Scientist: What does the surface that this binder covers look like?

Colleague: It is a helical face of the target with two characters. One part is greasy and aromatic; the other carries many positive charges and a few negative ones. The target is Csm2, a CRISPR type III-A associated protein from Staphylothermus, and the chain shown may be only one domain of it. The binder is a 69-residue minibinder that lays two helices, joined by a loop, against that face.

Target sequence: MSYKYHRDILVNTYLDIVKNKNYDLILQNIAKYGKNYIKDTSKTAYRKIHSILTSILDKLLSNPGDREKYIADLVESTILIRYQAERKQLNWNLSKELVGILETFLKQIRNLDAESLRVHVRTIKMIIDSILAFYYNQFK

Starting binder sequence: MRSRSSRREEIQEIIEVLENVAVEALAASILLQIKSIKNGDDEELEAMAQASSSASSRLFRIIDALEQL

Scientist: How far can I trust what you say about it?

Colleague: Treat it all as modelling: the structures and the outcomes are computed, and none has been measured in a laboratory.

Scientist: Where does the starting binder make its contacts?

Colleague: On binder helix 1, Glu19 pairs with the target's Lys43 and hydrogen-bonds to its Tyr136. Val23, Leu26, Ile30, Leu31, Ile34 and Ile37 supply greasy contacts, and Lys38 pairs with the target's Asp24. On helix 2, Phe60 sits against the target's Arg47, Leu132 and Tyr136, while Asp64 and Glu67 both pair with Arg47.

Scientist: The first step combines p.Ile63Val and p.Asp64Glu on helix 2. In which direction does the pair push binding?

Colleague: Upward, by prediction, so both mutations are carried forward. Residue 63 only grazes the target's Arg47 before and after. Asp64 gives up its salt bridge with Arg47, and Glu64 merely skims it, but the binder's Glu19 now pairs with Arg47 as well as Lys43. That new pairing may be what helps, though the two mutations can't be separated.

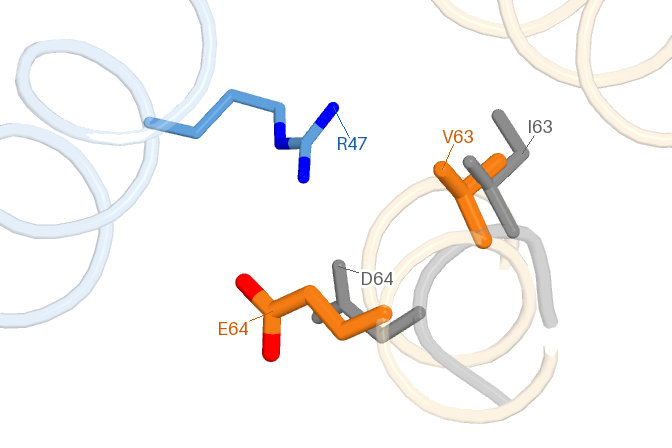
Close-up of p.Asp64Glu and p.Ile63Val beside the target's Arg47, with old side chains in gray, new ones in orange and target residues in blue. These views use one predicted model apiece and draw its polar contacts as dashes; the description keeps to bonds found in a majority of the models.

Scientist: Next, p.Phe60Ala with p.Glu67Ala, also on helix 2. Quick question: does this make the binder bind the target better?

Colleague: No, it is predicted to bind much worse, and the best design so far stays as it was. Phe60 rests against the target's Arg47, Leu132 and Tyr136; Ala60 only brushes Arg47. Glu67 loses its salt bridge with Arg47, and Glu19 loses Lys43. Likely the small, uncharged alanines give up both greasy contact and charge pairing.

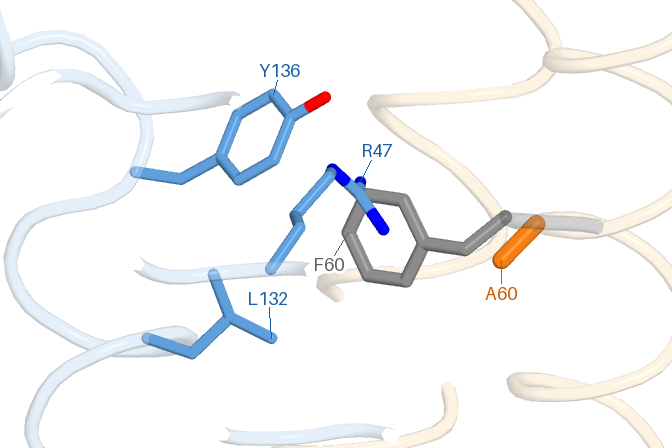
Close-up of p.Phe60Ala with the target's Arg47, Leu132 and Tyr136.

Scientist: Then p.Leu31Arg on helix 1 with p.Ser56Val on helix 2. Does this compromise recognition of the target?

Colleague: Yes, recognition is badly compromised in the prediction, and the pair is dropped. Leu31 sits against the target's Leu27, whereas Arg31 has no lasting contact. Position 56 touches nothing steadily in either form. A charged side chain is probably a poor partner for a leucine, but p.Ser56Val can't be ruled out as a contributor.

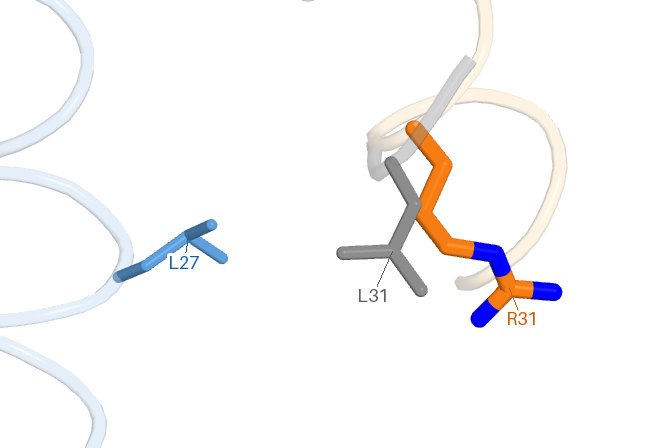
Close-up of p.Leu31Arg with the target's Leu27.

Scientist: What about p.Leu26Ile on helix 1 and p.Glu67Lys on helix 2? Should they be considered a gain-of-binding variant?

Colleague: No, the variant is expected to lose a great deal of binding, so the earlier design is kept. Ile26 still meets the target's Asp129, Leu132 and Ala133, just as Leu26 does. At position 67, a salt bridge with the target's Arg47 becomes a meeting of two positive charges, which plausibly hurts. Glu19 also loses Lys43, while the binder's Asp41 gains a salt bridge with Arg118.

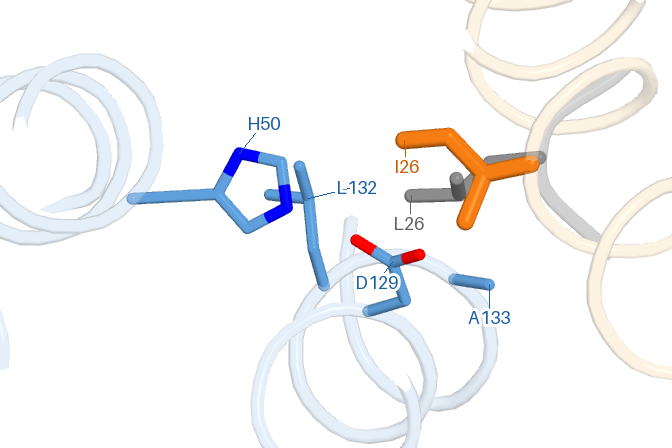
Close-up of p.Leu26Ile with the target's His50, Asp129, Leu132 and Ala133.

Scientist: Now p.Glu64Lys and p.Glu67Asp, both on helix 2. Is this variant predicted to be an improvement on the best design so far?

Colleague: No, a step backward by prediction, and neither mutation is kept. Glu64 grazes the target's Arg47 and Lys64 has no steady contact. Glu67 pairs with Arg47, but the shorter Asp67 does not hold on, and Glu19 again loses Lys43. The interface likely suffers from having less negative charge near Arg47.

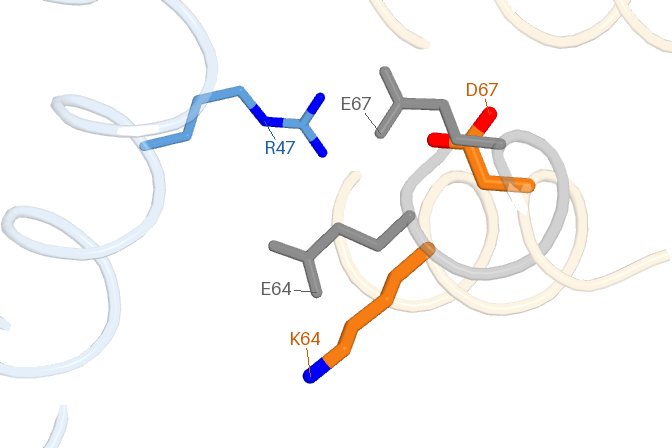
Close-up of p.Glu67Asp and p.Glu64Lys with the target's Arg47.

Scientist: Back to helix 1: p.Glu19Asp with p.Ala27Pro. In which direction do they push binding?

Colleague: Downward, and steeply, in the model; the best design so far is unchanged. Before, Glu19 pairs with the target's Lys43 and Arg47 and hydrogen-bonds to Tyr136, while Ala27 lightly touches Ala133. Afterwards the predicted placement is too uncertain for contacts to be read. Proline tends to break helices, which may be the trouble, but the shorter acid at 19 could contribute.

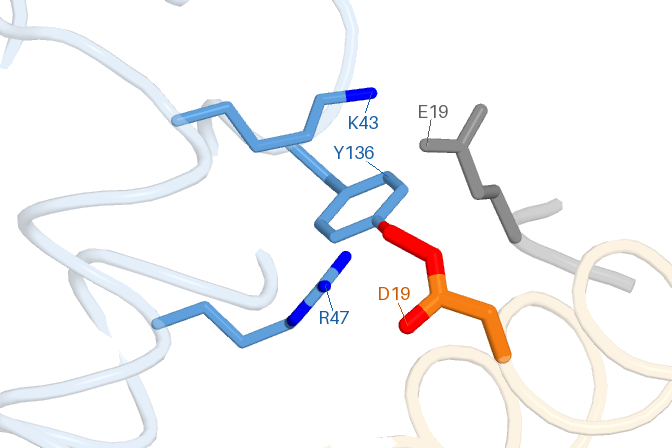
Close-up of p.Glu19Asp with the target's Lys43, Arg47 and Tyr136.

Scientist: Step seven has p.Glu64Tyr and p.Glu67Asp. Quick question: does it make the binder bind the target better?

Colleague: No, much worse by prediction, and the pair is set aside. Tyr64 has no steady contact where Glu64 skims the target's Arg47. Asp67 keeps the salt bridge with Arg47 this time, and the binder's Ile30 gains contact with Phe134. Glu19 loses Lys43, yet the contacts don't really account for so large a drop.

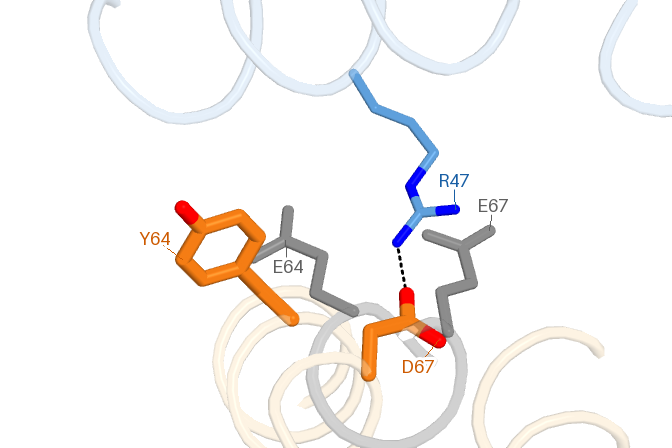
Close-up of p.Glu67Asp and p.Glu64Tyr with the target's Arg47.

Scientist: Consider p.Leu26Met on helix 1 with p.Phe60Tyr on helix 2. Is recognition of the target compromised?

Colleague: Yes, strongly so in the prediction, and the previous design remains the reference. Met26 keeps all of Leu26's contacts and adds the target's His50. Tyr60 keeps Arg47 and Leu132 but loses Tyr136. Two salt bridges also vanish: Glu19 with Lys43, and Asp41 with Arg122. The added polar hydroxyl at 60 may suit this greasy spot poorly, though p.Leu26Met shares the result.

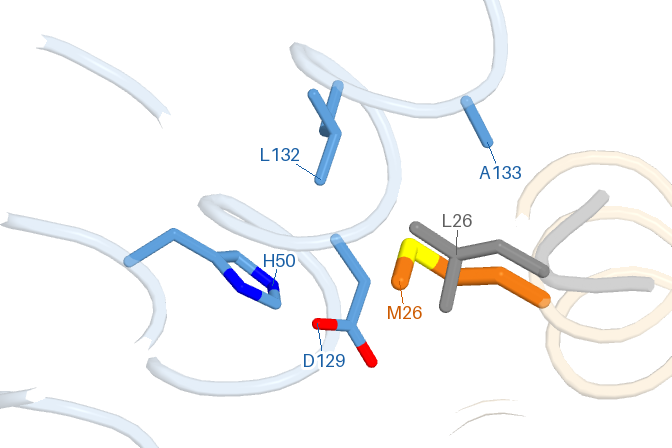
Close-up of p.Leu26Met with the target's His50, Asp129, Leu132 and Ala133.

Scientist: Next come p.Glu19Lys on helix 1 and p.Asp41Ser in the loop. Should this be considered a gain-of-binding variant?

Colleague: No, a large loss of binding is predicted, and neither mutation is carried on. Lys19 still rests against the target's Tyr136 but now faces Lys43, positive against positive. Ser41 has no steady contact where Asp41 pairs with Arg122, and Glu67 loses Arg47. Removing acids that face a basic surface is the probable cause.

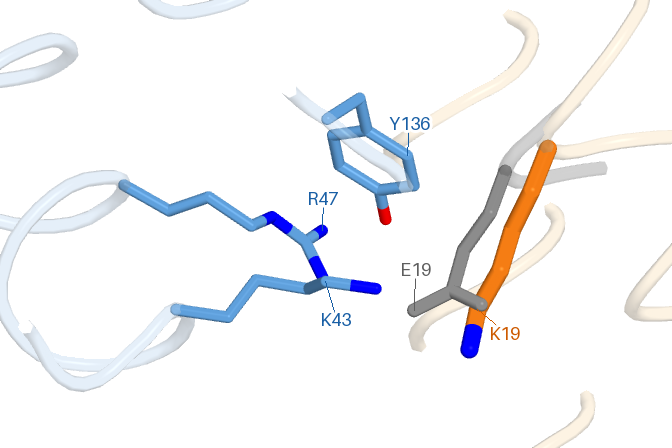
Close-up of p.Glu19Lys with the target's Lys43, Arg47 and Tyr136.

Scientist: And p.Asn20Asp on helix 1 with p.Glu67Gly on helix 2: an improvement on the best design so far?

Colleague: No, it is predicted to be a step backward, so that design stands. Residue 20 brushes the target's Asn137 in both forms. Gly67 has no side chain to pair with Arg47, and Glu19 loses both Lys43 and Arg47. A new hydrogen bond from the binder's Ser53 to Lys125 apparently doesn't make up for those lost charge pairs.

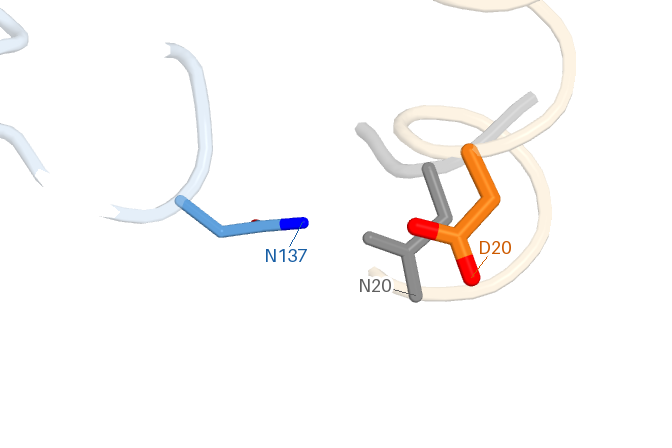
Close-up of p.Asn20Asp with the target's Asn137.

Scientist: Then p.Val23Thr on helix 1 and p.Ser57Lys on helix 2. In which direction do they push binding?

Colleague: Upward, according to the prediction, and this becomes the best design so far. Thr23 keeps Val23's contacts with the target's Ala133 and Tyr136 and adds a hydrogen bond to Asn137. Lys57 forms a salt bridge with Asp58, where Ser57 had no steady contact. Glu19 gives up Arg47 but keeps Lys43. Either new polar contact could be helping; the step doesn't separate them.

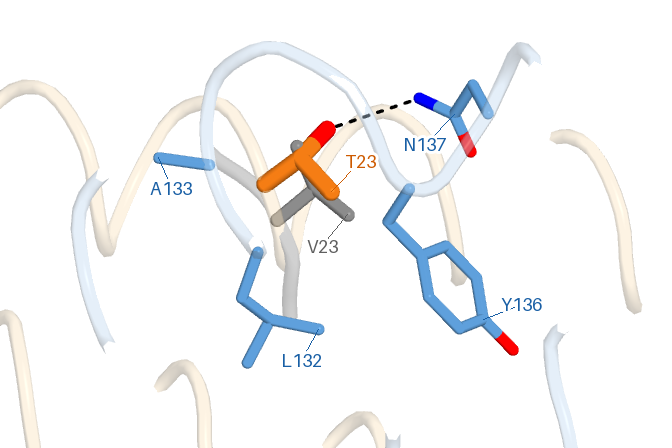
Close-up of p.Val23Thr with the target's Leu132, Ala133, Tyr136 and Asn137.

Scientist: On that new background, p.Arg4Thr and p.Leu31Ala, both on helix 1. Quick question: is binding any better?

Colleague: No, it is predicted to stay about the same, and the pair isn't adopted. Position 4 has no steady target contact in either form. Ala31 loses Leu31's contact with the target's Leu27, apparently at little cost. Alanine is small but still apolar, unlike the arginine tried there earlier.

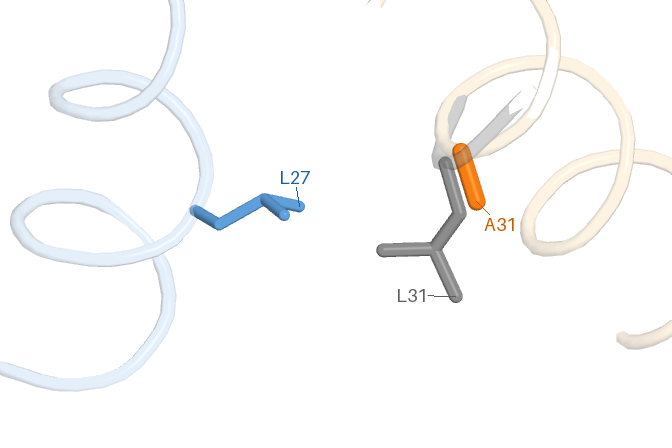
Close-up of p.Leu31Ala with the target's Leu27.

Scientist: What of p.Glu19Leu with p.Lys38Ala, again on helix 1? Does it compromise recognition?

Colleague: Yes, severely in the model, and the best design so far is retained. Leu19 rests against the target's Arg47 and Tyr136 but can't form Glu19's salt bridge with Lys43 or its hydrogen bond to Tyr136. Ala38 loses the salt bridge with Asp24. Thr23 also loses Ala133 and Asn137. Lost charge pairing is a likely reason, at one position or both.

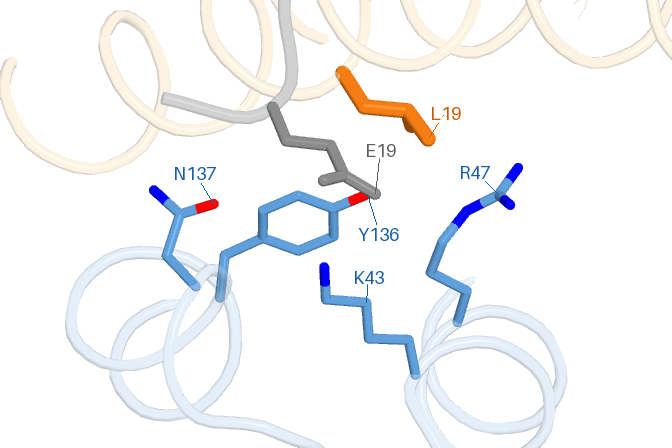
Close-up of p.Glu19Leu with the target's Lys43, Arg47, Tyr136 and Asn137.

Scientist: Now p.Glu19Leu with p.Phe60Lys on helix 2. Should that be considered a gain-of-binding variant?

Colleague: No, a large loss is predicted, and both mutations are left out. Leu19 keeps only a greasy contact with the target's Arg47. Lys60 just grazes His50, whereas Phe60 covers Arg47, Leu132 and Tyr136. A positive charge probably can't replace an aromatic ring there, though p.Glu19Leu is part of the same result.

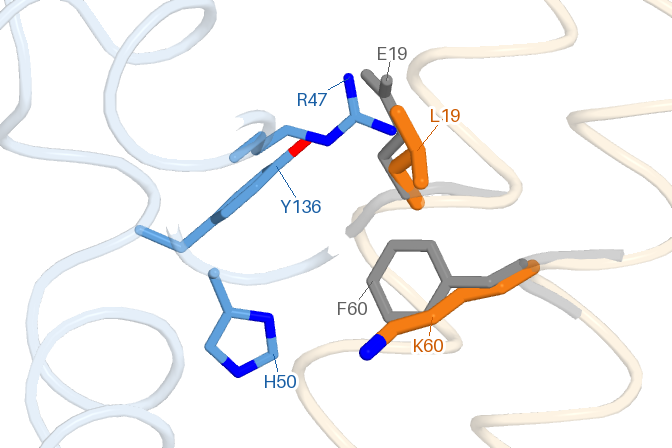
Close-up of p.Glu19Leu and p.Phe60Lys, the old binder laid onto the new pose, with the target's Arg47, His50 and Tyr136.

Scientist: Next, p.Ile37Phe on helix 1 and p.Phe60Val on helix 2. Does the prediction make this an improvement?

Colleague: No, a long step backward, so nothing changes in the best design so far. Phe37 still meets the target's Tyr23 but loses Arg122. Val60 has no steady contact at all, and Thr23 loses its hydrogen bond to Asn137. Valine is apolar but perhaps too small to fill phenylalanine's place.

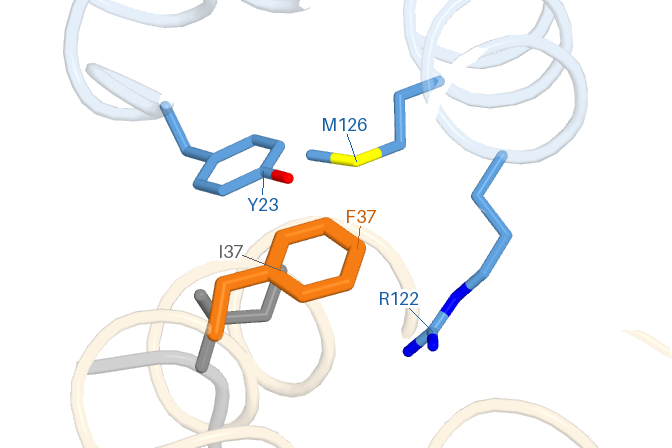
Close-up of p.Ile37Phe with the target's Tyr23, Arg122 and Met126.

Scientist: Two larger aromatics follow: p.Ala27Trp on helix 1 and p.Glu46Tyr on helix 2. Which direction?

Colleague: Downward, by prediction, and neither is kept. Trp27 meets the target's Leu27, Ala133 and Phe134, more than Ala27 touches, and Tyr46 gains Arg122. But Thr23 loses Ala133 and Asn137, and Asp41 comes near Glu115, negative against negative. Perhaps the bulk disturbs neighbouring contacts.

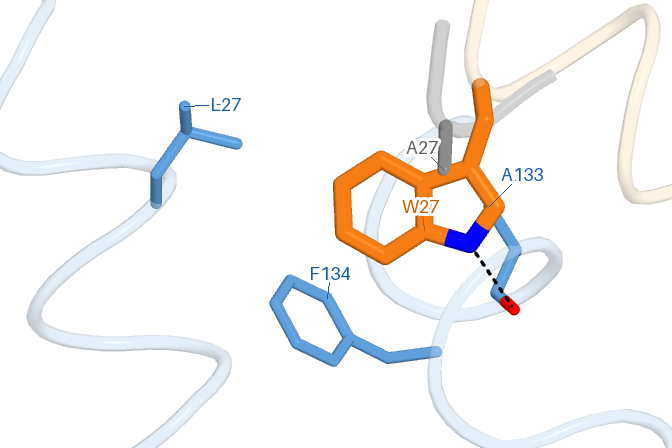
Close-up of p.Ala27Trp with the target's Leu27, Ala133 and Phe134.

Scientist: And p.Ile37Met on helix 1 with p.Asp41Ala in the loop. Quick question: better binding?

Colleague: No, worse by prediction, and the pair is discarded. Met37 keeps Ile37's contacts with the target's Tyr23 and Arg122 and adds Met126. Ala41, having no charge, loses Asp41's salt bridge with Arg122, which may matter more. Asn20 and Thr23 also lose their hydrogen bonds to Asn137.

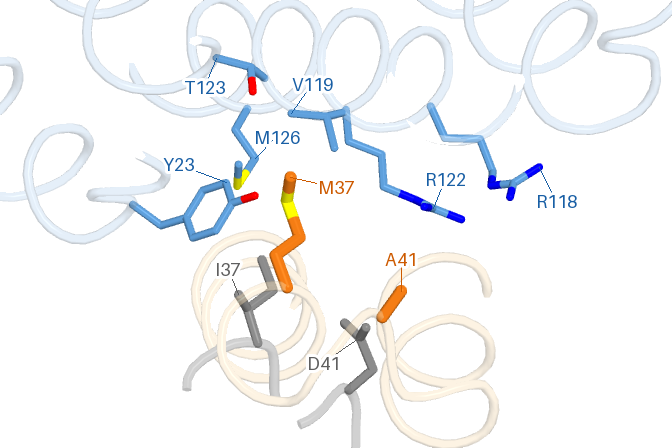
Close-up of p.Ile37Met and p.Asp41Ala with the target's Tyr23, Arg118, Val119, Arg122, Thr123 and Met126.

Scientist: So which design ends up on top?

Colleague: The one carrying p.Ile63Val, p.Asp64Glu, p.Val23Thr and p.Ser57Lys, predicted to bind better than the start. In its final model, Glu64 does pair with the target's Arg47.

Final binder sequence: MRSRSSRREEIQEIIEVLENVATEALAASILLQIKSIKNGDDEELEAMAQASSSASKRLFRIVEALEQL

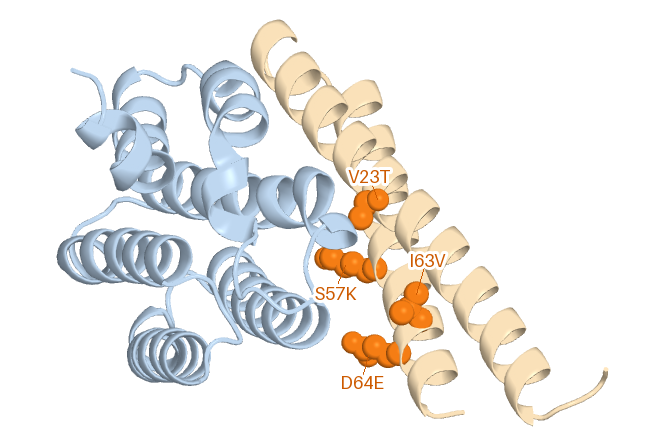
The whole final complex, with the target in pale blue, the binder in pale orange and the side chains that differ from the start as orange spheres.

Scientist: What does this target want from a binder?

Colleague: The predictions favor acids facing its basic patch: glutamate at binder positions 19 and 67, near the target's Lys43 and Arg47, and aspartate at 41, near Arg122. Every replacement tried at those three sits in a losing pair. Position 60 seems to want phenylalanine; alanine, tyrosine, lysine and valine all appear in heavy losses.

Along helix 1, keep leucine at 26 and isoleucine at 37, though their substitutes often hold their contacts, so that advice is tentative. Position 31 appears to tolerate alanine, while arginine looks risky. Threonine at 23 and lysine at 57 are favored together, for Asn137 and Asp58. Lysine at 38 suits Asp24, on the evidence of one mixed step. At 27, small alanine looks safer than proline or tryptophan.

Avoid positive charge facing Lys43 or Arg47, and don't assume that more contact means better predicted binding. Every step pairs two mutations, so these are leanings about single positions, not proof.